Sequence changes in a minibinder against a DUF1684 domain-containing protein

The target was a DUF1684 domain-containing protein from a Candidatus Heimdallarchaeota archaeon.

Target sequence: MSYEEEIMNWRQNRERNLNEGIMIGDMLWSPVPEDERKNLKLNFFPIDANYKFDAKITLLESKKERTFSKEDGTPSDPFLETGYVEFKHKNENIRLFFVFDEQTNGYYIAFRDSTCGKESYPNGRLLLIENVDQETIILDFNKAFNFACAYNETLSCPVTPPDNWLSFTIEAGEKVFK

Starting binder sequence: MKPYSEMTREEKREAFFRLLRKTGIGPGQFSSAAARLIKKARNGELDLDFSPEQQERIEEALR

Predicted complex (target, then binder):
Amino acid sequence: MSYEEEIMNWRQNRERNLNEGIMIGDMLWSPVPEDERKNLKLNFFPIDANYKFDAKITLLESKKERTFSKEDGTPSDPFLETGYVEFKHKNENIRLFFVFDEQTNGYYIAFRDSTCGKESYPNGRLLLIENVDQETIILDFNKAFNFACAYNETLSCPVTPPDNWLSFTIEAGEKVFK
Amino acid sequence: MKPYSEMTREEKREAFFRLLRKTGIGPGQFSSAAARLIKKARNGELDLDFSPEQQERIEEALR
């Protein structure tokens, strides 16, 4: 399977899961309001392999609880700040922190780049990361996705922390949803 | 990935959490009803023996 086919399959699966919902027990669930699901069409930047990086993982010696402000001004539930990733971009070392979410048993990076509020969702985007017990991972921004709040205005999501605000553009992954 | 019907109980439980991660919802974004079912799955209390039609939907979503 080519890289382009891999990303297109990922995009198609994401779009299908949002439109159709996923099985949670006997419930078929999606963050997208039921009356909007059948015609949801996501927007993406062109696939660009230059936004796929080899990144070094560093785990914190002591994981710590951290809360973030939500869009509605209230504090989030605590997340477990677990480590950071580092990669090279135009000869600069870039660092992004990641958290563990107990609800999904998953590790995520929330980031905000210079496309936010223009081509991409204003409050930032997410990356799912795996294999955090390894020294290096693939960090592929072509798989960056929107917070659920981009699809459902009744939700209130955490705001990407300033630690993870990038001063340059990441022209890869999901764009603003109309 | 092996067919869902061939998975062990633990493999089915891991598939459930993999499915949650693949939806791209992000932390803390589930409805109260969904959150209760997720808690049951974490505690080993959720029935994961789905119909063949439901199993196909799960396998497709994980692809």

All structures and effects on binding below are a prediction model's estimates, and none was measured.

1. The first design carried E60->D in the binder's third helix. One would expect this variant to bind about as tightly as the starting sequence. E60 had lain against target R16 and formed a salt bridge with it, whereas the shorter aspartate kept only a backbone hydrogen bond. The salt bridge apparently contributed little, and the starting sequence remained the current lead.

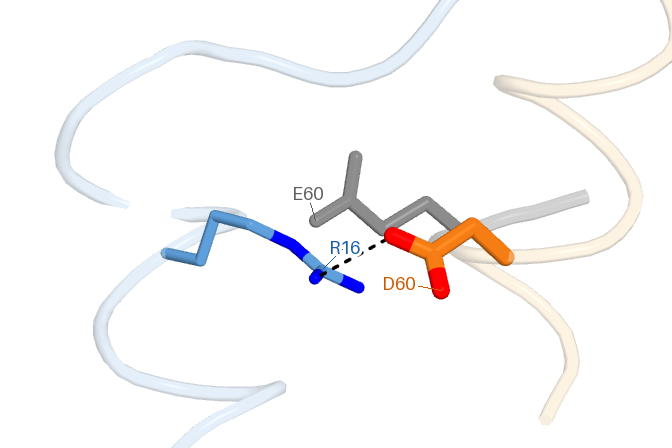
E60->D beside target R16, with the old side chain in gray, the new one in orange and target residues in blue. The close-ups each come from a single predicted structure, whose polar contacts are dashed; the text counts only contacts that most of the models share.

2. F50->Y altered the loop before the third helix. Modelled in complex with the target, this variant was seemingly a stronger binder than the current lead. Tyrosine preserved the contact with target M23, and also touched target G25 and hydrogen-bonded to its backbone. The added hydroxyl probably gave the ring a polar anchor at no cost in packing. The change was carried forward.

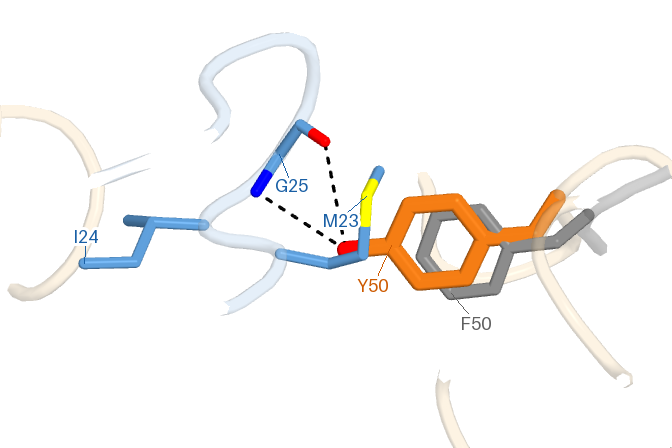
F50->Y with target M23, I24 and G25.

3. For S31->G, in the loop between the first two helices, the prediction was this: binding stayed about the same. Serine had hydrogen-bonded to target W29, which glycine only grazed, and binder R21 lost some contact with target N105. Neither loss seemed to matter much. The current lead kept S31.

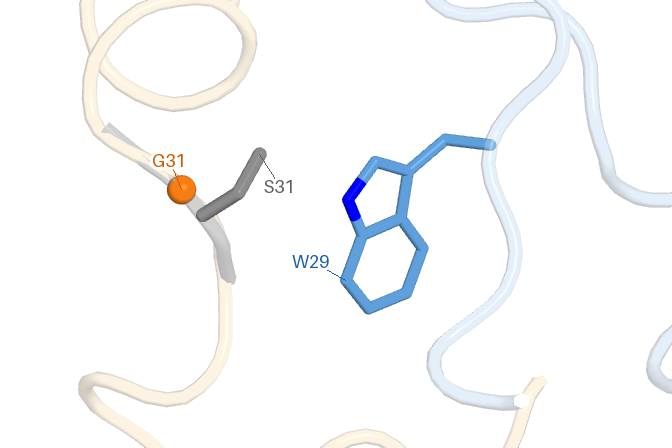
S31->G next to target W29.

4. R57->K exchanged one positive side chain for another in the third helix. One would expect binding as tight as that of the current lead. Arginine had formed a salt bridge with target E20 and rested against target M23 and L28, while lysine merely brushed L28. These contacts appeared dispensable in this setting, but lysine offered no gain, so R57 stayed.

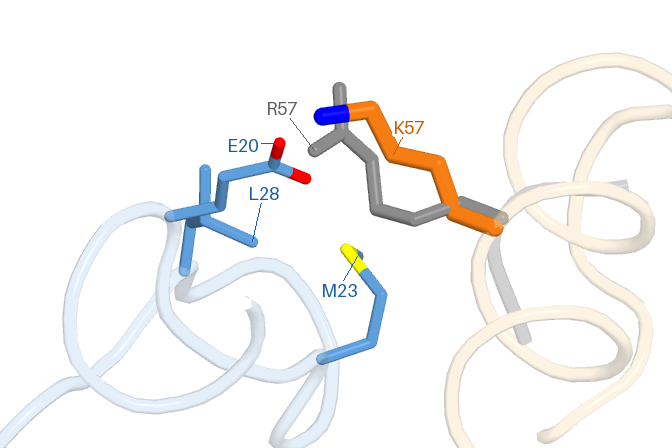
R57->K with target E20, M23 and L28.

5. L19->F placed an aromatic ring in the first helix. In the modelled complex, this variant appeared to bind more strongly than the current lead. Both side chains lay against target I22, which the broader ring may have covered better. Elsewhere, binder Y50 gained a hydrogen bond to the target M23 backbone and binder R57 gained one to target N17, although some packing was lost. The design became the current lead.

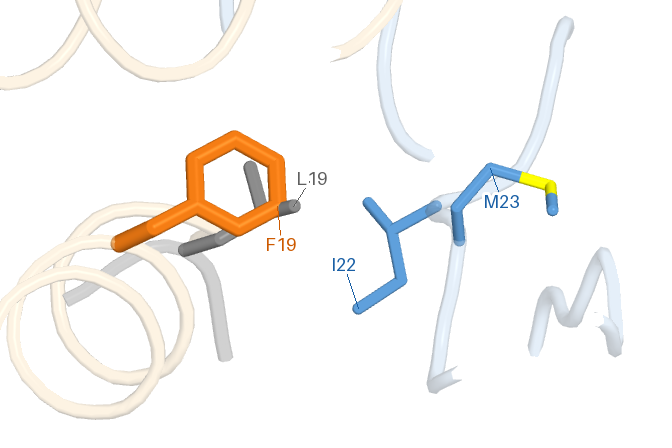
L19->F near target I22 and M23.

6. F17->Y + I25->V + A34->W changed the first helix, the following loop and the second helix. The predicted result was far weaker binding. Y17 added target N105 to its contact with T104. V25 stayed against target W29 and made a backbone hydrogen bond to Y108, but lost P31. W34 spread across target I24, M27, L28 and W29, where alanine had touched only W29. Its bulk may have crowded the interface, but no single change could be blamed, and none was kept.

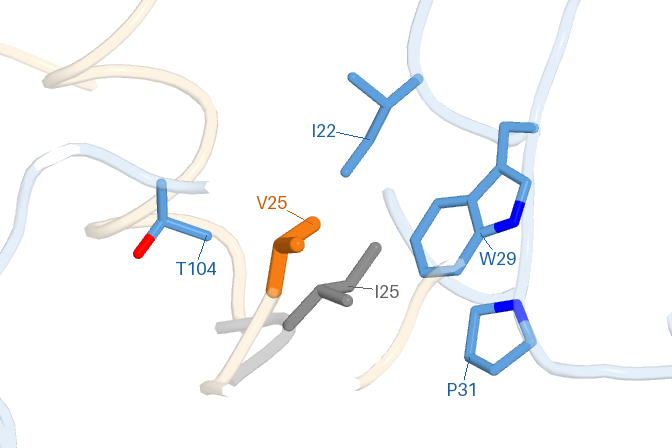
I25->V among target I22, W29, P31 and T104.

7. Q54->F replaced a polar side chain in the third helix. One would expect this variant to bind more tightly than the current lead. Glutamine had touched target M23, and phenylalanine reached both M23 and I22. A nonpolar ring plausibly suited these hydrophobic strand residues better than an amide did. F54 was carried forward.

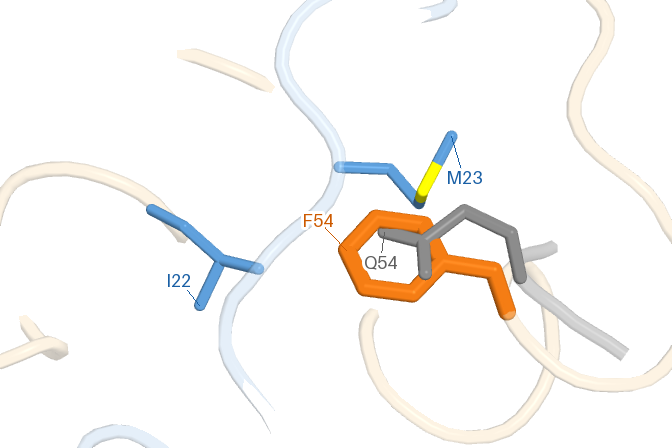
Q54->F with target I22 and M23.

8. The Y50->I variant, modelled with the target, was seemingly a weaker binder than the current lead. Isoleucine still met target M23, but no longer touched G25 and could not hydrogen-bond to the backbone of either. Binder R42 also lost a hydrogen bond to the target Q103 backbone. As with phenylalanine here, hydrophobic contact alone appeared inferior to a ring bearing a hydroxyl. Y50 was retained.

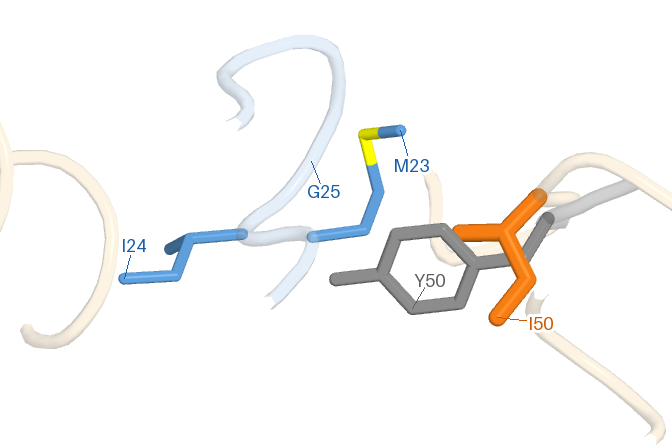
Y50->I with target M23, I24 and G25.

9. G24->S + Q29->F + R57->G combined changes in the first loop and third helix. The prediction was this: binding became much worse. S24 added a hydrogen bond to target W10. F29 lay among target F147, A148, C149 and P158, but lacked glutamine's hydrogen bond to the A148 backbone. G57 gave up arginine's salt bridge with target E20 and hydrogen bonds to N17 and G21, and glycine also tends to destabilize helices. Any of these changes could have contributed, and the current lead stood.

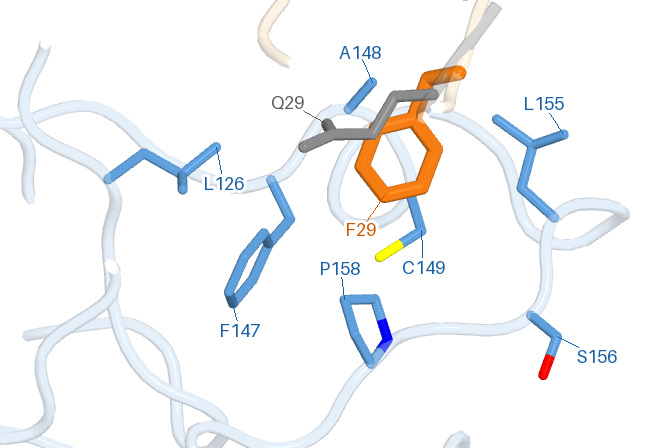
Q29->F surrounded by target residues including F147, A148, C149 and P158.

10. F19->L restored the original residue in the first helix. One would expect far weaker binding than with the current lead. Leucine still touched target I22, so the direct contact did not explain the size of the drop. However, binder K22 lost its salt bridge with target E130, and binder L20 and Y50 lost packing against target T104 and G25, respectively. The ring may have helped seat the surrounding interface, and it was kept.

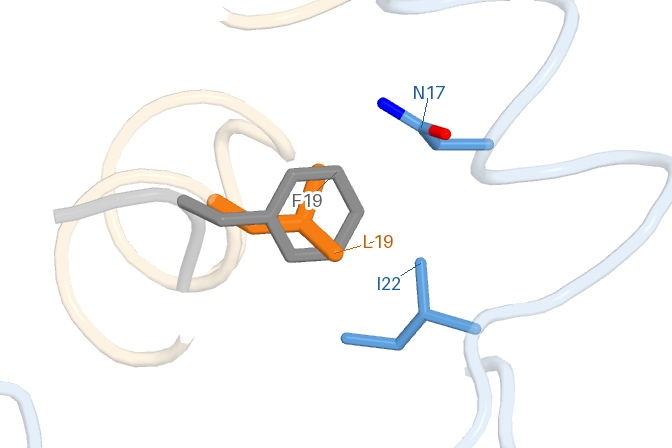
F19->L near target N17 and I22.

11. P27->R put a long, charged side chain in the first loop. In the modelled complex, it seemed no different as a binder from the current lead. Arginine kept proline's contacts with target F79, D101 and Y108 but lost L126, and no salt bridge with D101 appeared. The position seemed tolerant of very different side chains. The change was not adopted.

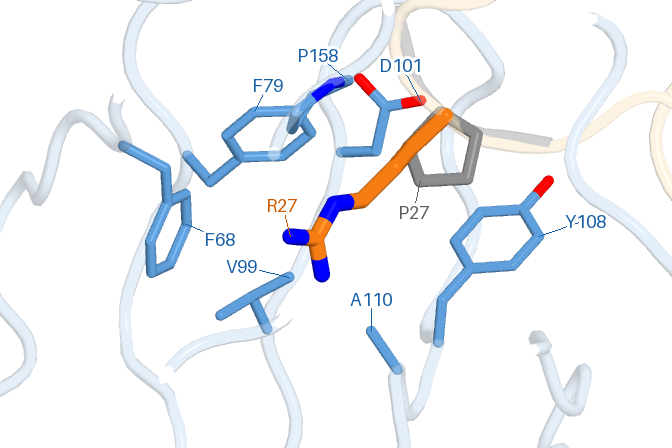
P27->R among target residues including F79, D101 and Y108.

12. For F19->T, the predicted result was much poorer binding. The small, polar threonine had no lasting contact with the target, leaving target I22 without this partner. Binder K22 lost its salt bridge with target E130, and binder Y50 lost its hydrogen bonds to the target backbone. New contacts from the third helix evidently did not compensate. This again suggested a need for a large hydrophobic side chain, and F19 stayed.

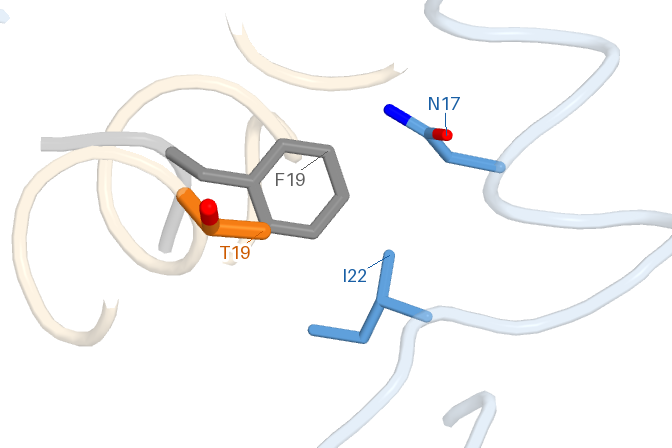
F19->T near target N17 and I22.

13. K22->R + P27->A + D47->N altered the first helix and both connecting loops. One would expect this variant to bind more tightly than the current lead. R22 kept the salt bridge with target E130 and also lay against that residue. A27 gave up proline's packing but formed a main-chain hydrogen bond with target A148, perhaps because alanine has the backbone NH that proline lacks. N47, like aspartate, only skimmed target G25. Binder I25 also gained contact with target N17 and L18. The credit could not be divided, and all three changes were carried forward.

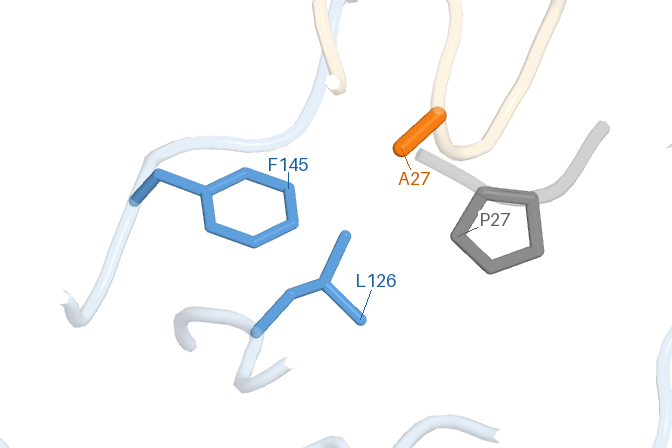
P27->A near target L126 and F145, with the old binder laid onto the new pose.

14. F16->L shrank a side chain in the first helix. Modelled with the target, this variant was seemingly a far weaker binder than the current lead. Phenylalanine had rested on target I24, whereas leucine hardly reached the neighbouring M23 and G25. The binder shifted position, losing the hydrogen bonds from its R21 and A27 to the backbones of target N105 and A148. The ring probably helped fix the binder's orientation, and F16 was retained.

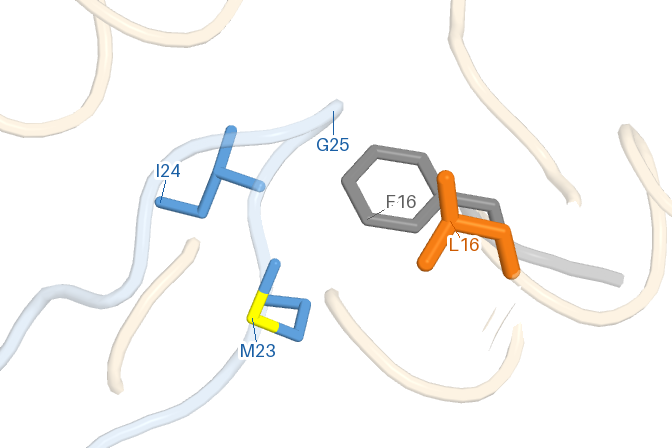
F16->L with target M23, I24 and G25.

15. For F19->Q + G26->I + E60->R, spread over the first helix, first loop and third helix, the prediction was this: binding fell sharply. Q19 touched target I22 and hydrogen-bonded to the M23 backbone. I26 reached target F79, Y108, L126 and their neighbours, where glycine had made almost no contact. R60 formed a salt bridge with target E20 but approached the like-charged R16. The binder shifted, and its R22 lost the salt bridge with target E130. Removing F19 was a likely contributor, given the earlier single changes, though it was not isolated here. The current lead stood.

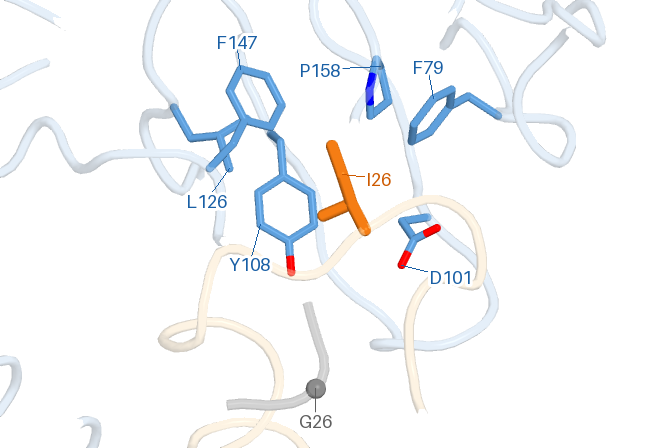
G26->I among target F79, D101, Y108, L126, F147 and P158, with the old binder laid onto the new pose.

The best design overall was design 13, carrying L19->F + K22->R + P27->A + D47->N + F50->Y + Q54->F. It was predicted to bind far better than the starting sequence, with a confidently modelled interface.

Final binder sequence: MKPYSEMTREEKREAFFRFLRRTGIGAGQFSSAAARLIKKARNGELNLDYSPEFQERIEEALR

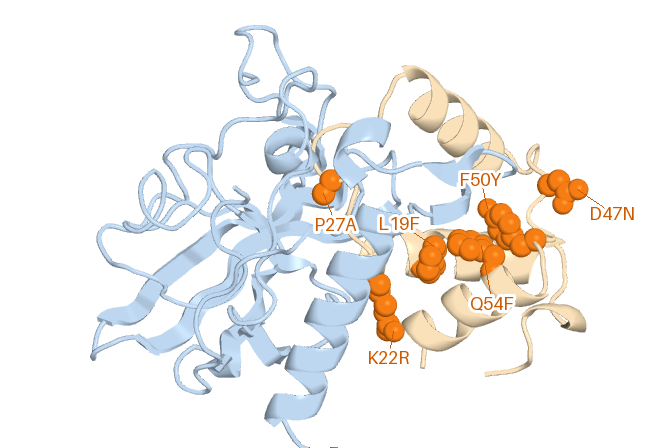
The final complex, with the target in pale blue, the binder in pale orange and side chains that differ from the start as orange spheres.

The predictions favored aromatic side chains around the target's stretch from I22 to G25: binder F16 against I24, F19 against I22, and F54 against I22 and M23. At binder position 50 they favored tyrosine, which combined packing with hydrogen bonds to the target backbone. The modelled interface also included binder I25, F30 and A34 around target W29, R21 bonded to the backbone of target T104 and N105, and R22 paired with target E130, although these were not tested singly. Binder positions 27, 31, 57 and 60 each tolerated a single substitution without benefit. The predictions argued against smaller side chains at 16 or 19, against losing the hydroxyl at 50, and against trusting added contacts alone, since the combinations that introduced W34, F29 or I26 all fared much worse.